# Designing a minibinder for a helical face of a DUF45 protein

How do you grip a helical surface where leucine, proline and aromatic side chains lie among arginines and acids? A binder has to cover the greasy patches without stranding the charges beside them. That is the problem posed by this DUF45 domain-containing protein from Demequina.

Target sequence: MPTDLPAYTLVRKPVRHVRIAVRPPDGEVRVSAPRHVPKSEIDRFVASRARWIAQHQERIAALPTPLTAGPEAERLRAELRLRVEPLLAYWTDRMGLMPVPPYLIRRMTTRWGTCNVQTRRITFALELARRDDEQLEYIVVHELAHLIERGHDARFYAVMDAYLPQWRRIRKELNGLPPSV

Starting binder: MRRRLIIQARALGVTLLQFLTDAGRRIVVIRKDDPRDRSRISYEEFRAVYRVYVEEVKRYMRRQQ

This is the structural model for those sequences.
């Protein structure tokens, strides 16, 4: 059998060109194609991209498994809550931001945390449960810093430099690993 | 279980306190052991106690499975 055709899901759309997407978390291959393009032509295109597809699937398979609902996720949520609380209390006091802000832990896909400066509520990504203490500390300080400076400009960076001078190294480590859903 | 955390905290002159927030939640705070000393725990002292605290949290969570 000379053909090595990756499995894919075909979707016909009013688009001009055939497109391939390799989707997390399982490396699903989805192909969008115009209605007029024959299946045989789509198969040839997908086959021509087989190495590219395989490489992307390998990269996705190397990512940490996403947290899903279940006993493991609930155990990690409870653990993360306990890990966050002394950090939040210490840094709130150290940064002059008492009282300790309310916080939530939520599944998040594009950010490690958020801060609502009007309510002071901080939300932490559940995926932080899989990160080390230094990375967790960075996110705590980062979200608290938004209660001092809203944007990510020179003033915000000066706050981070003052309180957690190693923050750029830690951010680089985190930016290489997106949160999973 | 708590014994290692208590020994480490005493060695650094700090203690762990729980108190209620406005919403009735209990939070854990690491503070100096002397109530007359209202100065902040140093970052180094905090980190030393926090490291042991996290070890105990993870040990506790493994027992709850």
């Amino acid at each position: 059998m000379p053909t090595d055709l990756p499995a894919y899901t075909l979707v016909r759309k009013p688009v001009r060109h055939v497109r391939i997407a390799v989707r997390p978390p399982d490396g699903e291959v989805r192909v969008s194609a115009p209605r007029h393009v024959p299946k045989s032509e789509i198969d040839r295109f997908v086959a021509s991209r087989a190495r590219w597809i395989a490489q992307h699937q390998e990269r996705i398979a190397a990512l940490p498994t996403p947290l899903t609902a279940g006993p493991e996720a609930e155990r990690l949520r409870a653990e993360l809550r306990l890990r966050v609380e002394p950090l939040l209390a210490y840094w709130t006091d150290r940064m002059g931001l008492m009282p300790v802000p309310p916080y939530l832990i939520r599944r998040m896909t594009t950010r490690w945390g958020t801060c609502n400066v009007q309510t002071r509520r901080i939300t932490f990504a559940l995926e932080l449960a899989r990160r080390d203490d230094e990375q967790l500390e960075y996110i705590v300080v980062h979200e608290l810093a938004h209660l001092i400076e809203r944007g990510h400009d020179a003033r915000f960076y000066a706050v981070m430099d003052a309180y957690l001078p190693q923050w750029r190294r830690i951010r680089k480590e985190l930016n290489g690993l997106p949160p999973s859903v | 279980m708590r014994r290692r955390l208590i020994i480490q905290a005493r060695a650094l002159g700090v203690t762990l306190l729980q108190f209620l927030t406005d919403a009735g939640r209990r939070i854990v705070v690491i503070r100096k052991d002397d109530p007359r000393d209202r100065s902040r725990i140093s970052y180094e002292e905090f980190r030393a106690v926090y490291r042991v605290y996290v070890e105990e949290v993870k040990r506790y969570m493994r027992r709850q499975q």

All structures here are predictions, and the binding outcomes are computed from them rather than measured. Each candidate is built on the best design so far, the incumbent, and compared with it. The binder has 65 residues, so any higher residue number belongs to the target.

## The binder's helix and the strand beside it

The first candidate is I30M+Y43F+Y53D. Binder Ile30 rests on target Pro86, Tyr43 lies against Tyr90 and Trp91 and hydrogen-bonds to Glu137, and Tyr53 covers Leu82 and Pro86 while bonding to the Leu82 backbone. Predicted affinity decreases sharply, and no reliable binding pose emerges. Replacing a ring with a charge beside Leu82 is a plausible cause, but the changes cannot be separated.

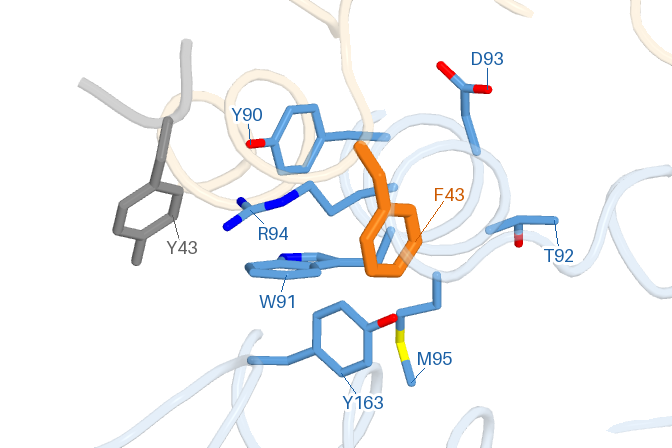
Y43F overlaid on the earlier pose near target Tyr90, Trp91 and Arg94, with the old side chain gray, the new one orange and the target blue. Dashes in these pictures mark polar contacts in a single prediction; the text goes by what most predictions agree on, which may be fewer bonds.

R26T+F46M alters strand residue Arg26, which only grazes target Glu85, and helix residue Phe46, which contacts Pro86, Leu87 and Tyr90. The pair ranks better and becomes the incumbent. Thr26 hydrogen-bonds to Glu85, as binder Gln18 now does too, while Met46 leans on Tyr90. Short polar partners may suit that acid, though the methionine could also contribute.

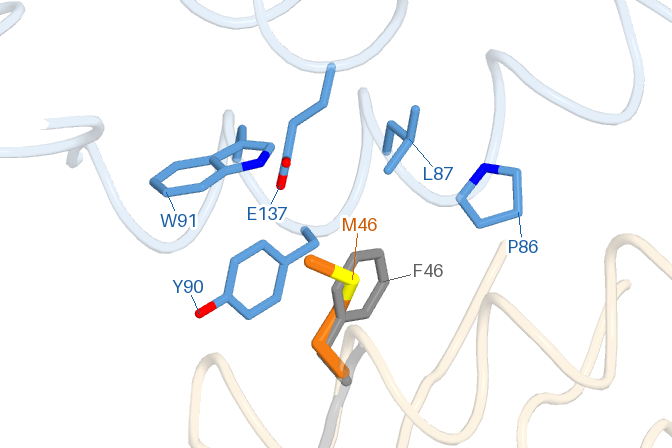
F46M beside target Pro86, Leu87 and Tyr90.

Y53W enlarges the ring lying over target Leu82 and Pro86. The predicted effect is strongly positive, so the change is kept. Trp53 retains the backbone hydrogen bond and the Pro86 contact, and binder Tyr60 now reaches Leu82. The indole probably shares out this nonpolar patch more favorably with its neighbor.

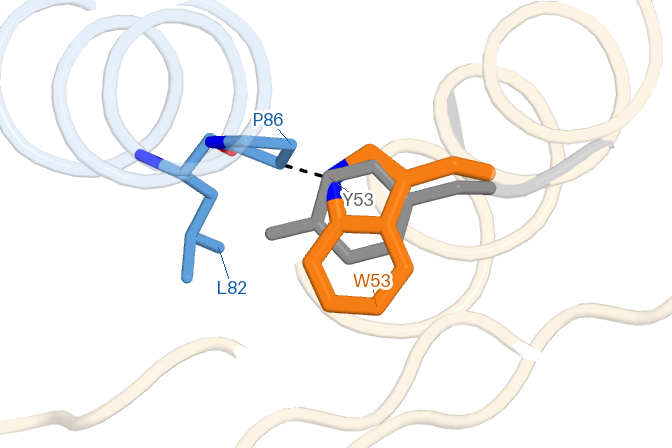
Y53W with target Leu82 and Pro86.

## The helix's far end and the sheet

M61E puts an acid where methionine lies across target Arg75, Ala78 and Glu79. Predicted binding is much weaker. Glu61 only skims Ala78 and Leu82, probably because it offers less nonpolar surface and is repelled by Glu79.

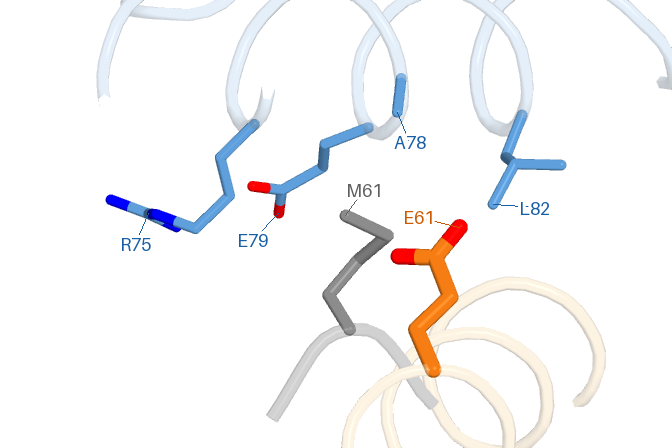
M61E among target Arg75, Ala78, Glu79 and Leu82.

I30L swaps in an isomer at a strand position that brushes target Pro86 and Tyr90. It ranks far worse. Leu30 makes no lasting contact, and binder Gln18 and Thr26 lose their bonds to Glu85. Isoleucine's particular shape may help position the sheet, since its own light contacts hardly explain the loss.

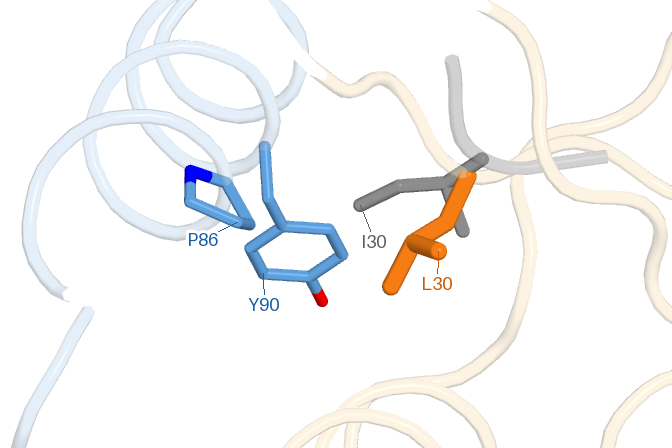
I30L near target Pro86 and Tyr90.

V57W replaces a small helix residue touching target Leu82. Predicted affinity decreases. Trp57 reaches Glu79 and Arg83 as well, but binder Trp53 loses its backbone bond and Met61 leaves Arg75. The added bulk seems to disturb its neighbors.

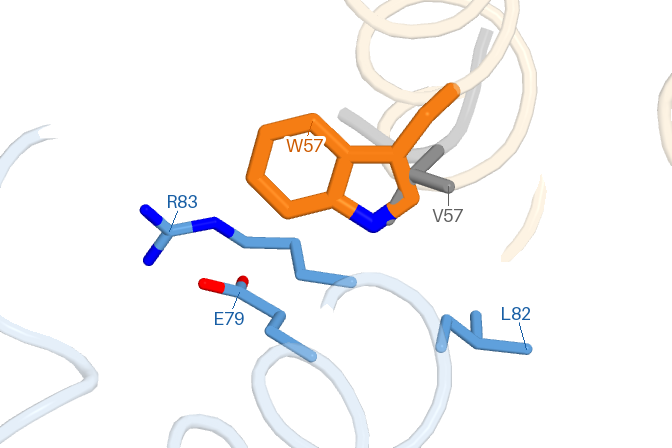
V57W with target Glu79, Leu82 and Arg83.

In L16K+Q18E+V28F, all the changes fall in the sheet: Leu16 touches target Pro86, Gln18 bonds to Glu85, and Val28 contacts both. The combination is predicted to be very damaging. Lys16 and Glu18 have no steady partners, and Phe28 keeps only Pro86. A charge facing proline and an acid facing an acid are both suspects.

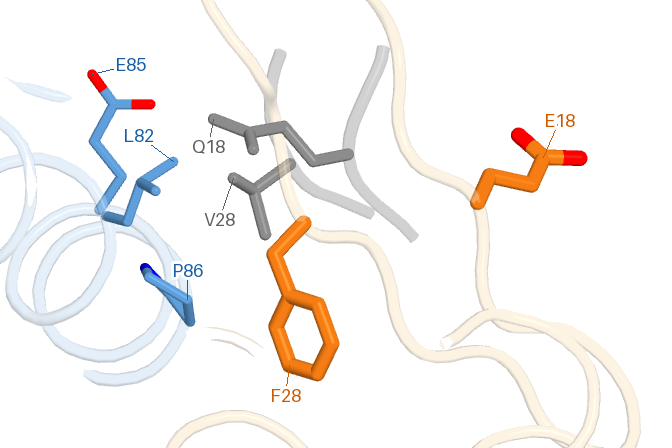
V28F and Q18E near target Leu82, Glu85 and Pro86.

## The middle of the helix

Y50A removes a ring that spans target Arg83, Pro86, Leu87 and Asp133 and hydrogen-bonds to the Arg83 backbone. The predicted effect is strongly negative. Ala50 touches only Pro86, the binder shifts, and its Arg40 loses a salt bridge to Asp93. Alanine may be both too small to pack here and unable to offer a polar substitute.

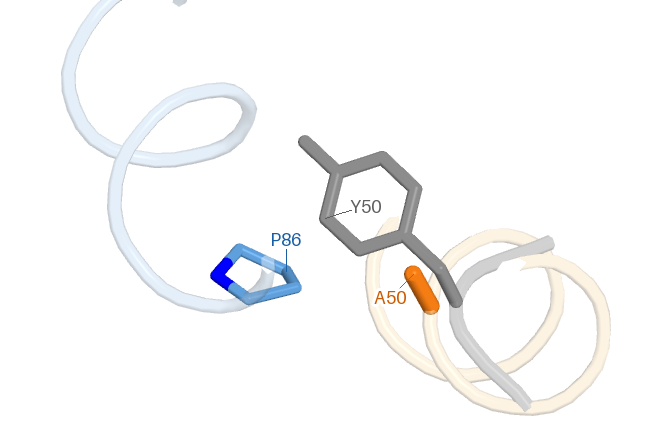
Y50A beside target Pro86, with the old binder overlaid on the new pose.

Q18E+Y50F alters the amide bonded to target Glu85 and removes the hydroxyl directed at Arg83. This candidate ranks much worse. Phe50 preserves the packing without the hydrogen bond, while Glu18 disengages and binder Thr26 loses its Glu85 bond. Charge repulsion, the missing hydroxyl, or both could be responsible.

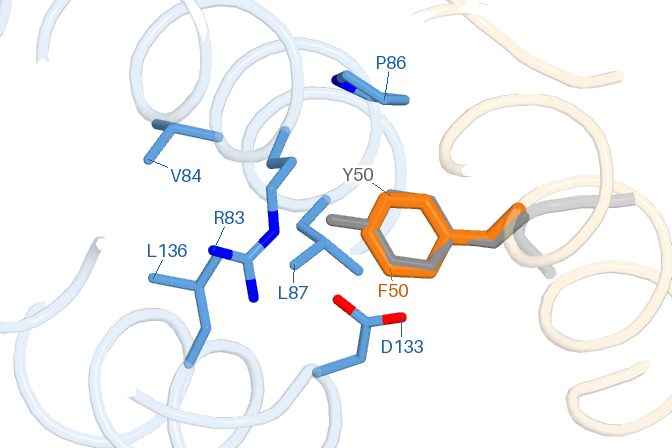
Y50F among target Arg83, Pro86, Leu87 and Asp133.

## The tail, sheet and helix along the target's face

Q65D changes the binder's last residue, which rests on target Arg75. Predicted affinity is essentially unchanged. Asp65 hardly reaches the arginine, so the opposite charges apparently gain little at this loose end.

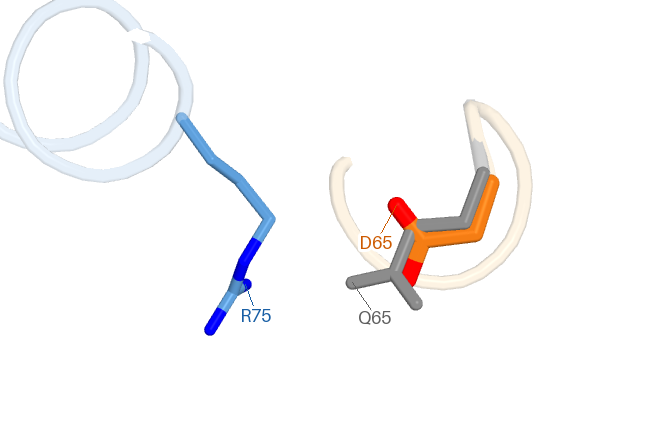
Q65D near target Arg75.

V28Y places a ring where valine meets target Glu85 and Pro86. It is predicted to be tolerated, but the incumbent stays. Tyr28 keeps both contacts and bonds to Glu85, while binder Gln18 and Thr26 stop doing so, which looks like an even trade.

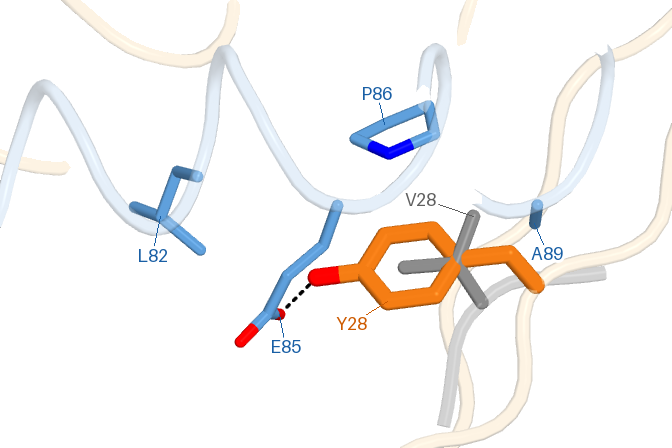
V28Y with target Glu85, Pro86 and Ala89.

Y50N+Y60F changes the tyrosine bonded to target Arg83 and the one touching Leu82. It ranks about the same and is not adopted. Phe60 still contacts Leu82, but Asn50 only grazes Leu87 and Asp133. Binder Ile41 gains a backbone bond to Tyr90, which may compensate, though the contacts do not really explain why this fares so differently from alanine.

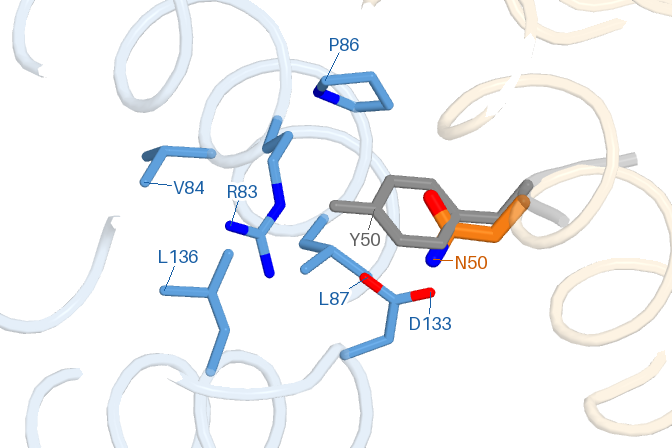
Y50N among target Arg83, Pro86, Leu87 and Asp133.

Next comes Q18F+Y43P+W53Y. Binder Gln18 bonds to target Glu85, Tyr43 contacts Tyr90, Trp91 and Glu137, and Trp53 covers Pro86 and bonds to the Leu82 backbone. Predicted binding is stronger, making this the incumbent. Phe18 lies on Leu82 and Glu85, Pro43 sits against Trp91 and Arg94, and Tyr53 keeps the backbone bond while regaining Leu82.

The binder's loop at Ile41 and Ser42 adds backbone bonds to Tyr90 and Arg94, although Arg40 lets go of Asp93. Proline at the helix start may set up that loop, and Phe18 may improve nonpolar coverage, but no single change can take the credit.

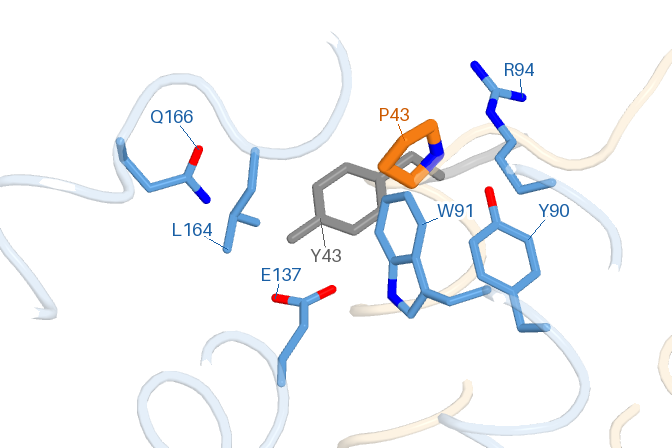
Y43P beside target Tyr90, Trp91, Arg94 and Glu137.

F18E+M46L replaces the ring on target Leu82 and Glu85 and the methionine on Pro86, Leu87 and Tyr90. Predicted affinity decreases steeply, leaving no dependable pose. Glu18 again accompanies a large loss, consistent with repulsion from Glu85, although branched Leu46 may also fit poorly.

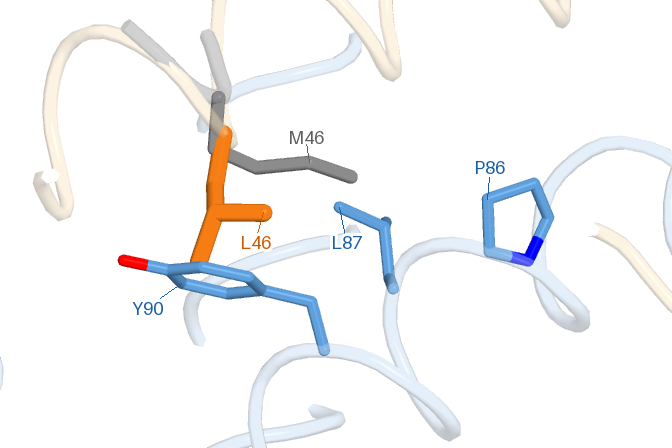
M46L overlaid on the earlier pose near target Pro86, Leu87 and Tyr90.

I7T+I30V+Q65V alters binder residues touching target Leu82, Tyr90 and Arg75, respectively. The set is predicted to be highly damaging. Thr7 and Val30 lose steady contact, Val65 scarcely meets Arg75, and binder Leu16 and Phe18 pull away too. Shrinking both isoleucines may undermine the sheet's fit.

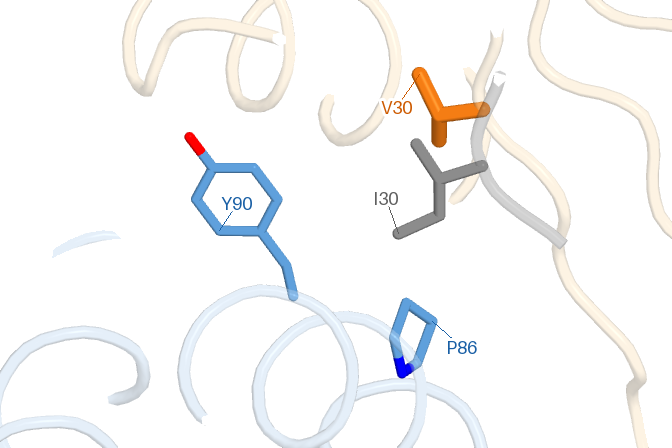
I30V near target Pro86 and Tyr90.

T26S removes a methyl from the residue hydrogen-bonded to target Glu85. The predicted effect is neutral, and threonine stays. Ser26 keeps that bond and adds one to Arg81, while binder Ile7 leaves Leu82. The hydroxyl seems to matter more than the methyl.

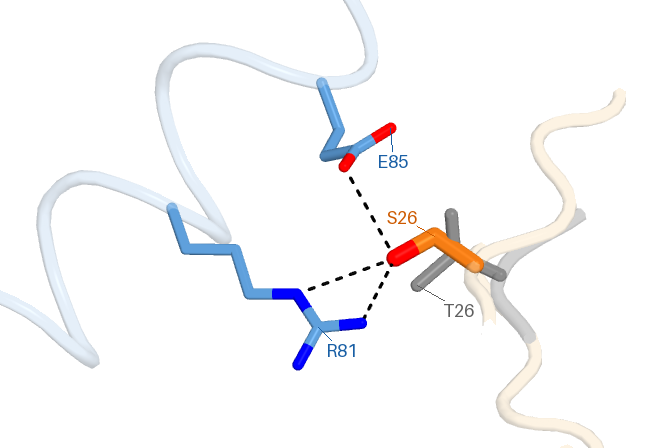
T26S with target Arg81 and Glu85.

## The whole interface

The best design carries Q18F+R26T+Y43P+F46M. It ranks far better than the start and has a confidently predicted interface.

Final binder: MRRRLIIQARALGVTLLFFLTDAGRTIVVIRKDDPRDRSRISPEEMRAVYRVYVEEVKRYMRRQQ

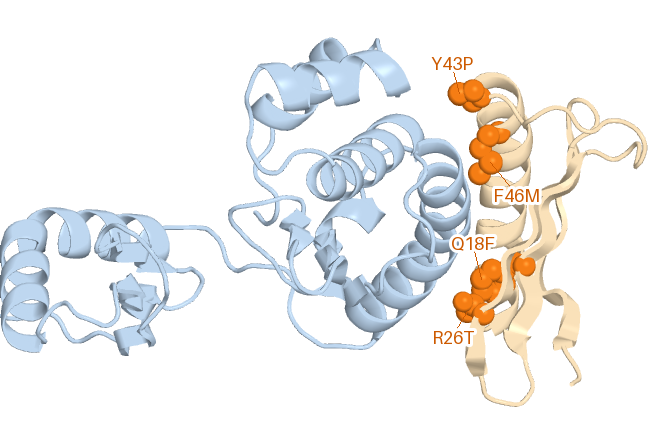
The final complex, with the target pale blue, the binder pale orange and side chains differing from the start as orange spheres.

The predictions favor nonpolar coverage of target Leu82, Pro86, Leu87 and Tyr90 by the binder's helix and sheet together. On the helix, that means a hydrogen-bonding aromatic at 53, compact valine at 57 and methionine at 61. Tyrosine at 50 bonds to the target backbone, though asparagine is tolerated there alongside Phe60. Met46 and Pro43 are supported only in combinations, and binder Arg47 retains its salt bridge to target Glu137.

On the sheet, the models favor isoleucine at 30, a small hydroxyl at 26 facing target Glu85, and, less certainly, phenylalanine at 18. Position 28 accepts tyrosine and 65 accepts aspartate. The predictions argue against glutamate at 61, tryptophan at 57, alanine at 50 and leucine at 30. Acids at 18 and 53 also look unfavorable, although neither is tested alone.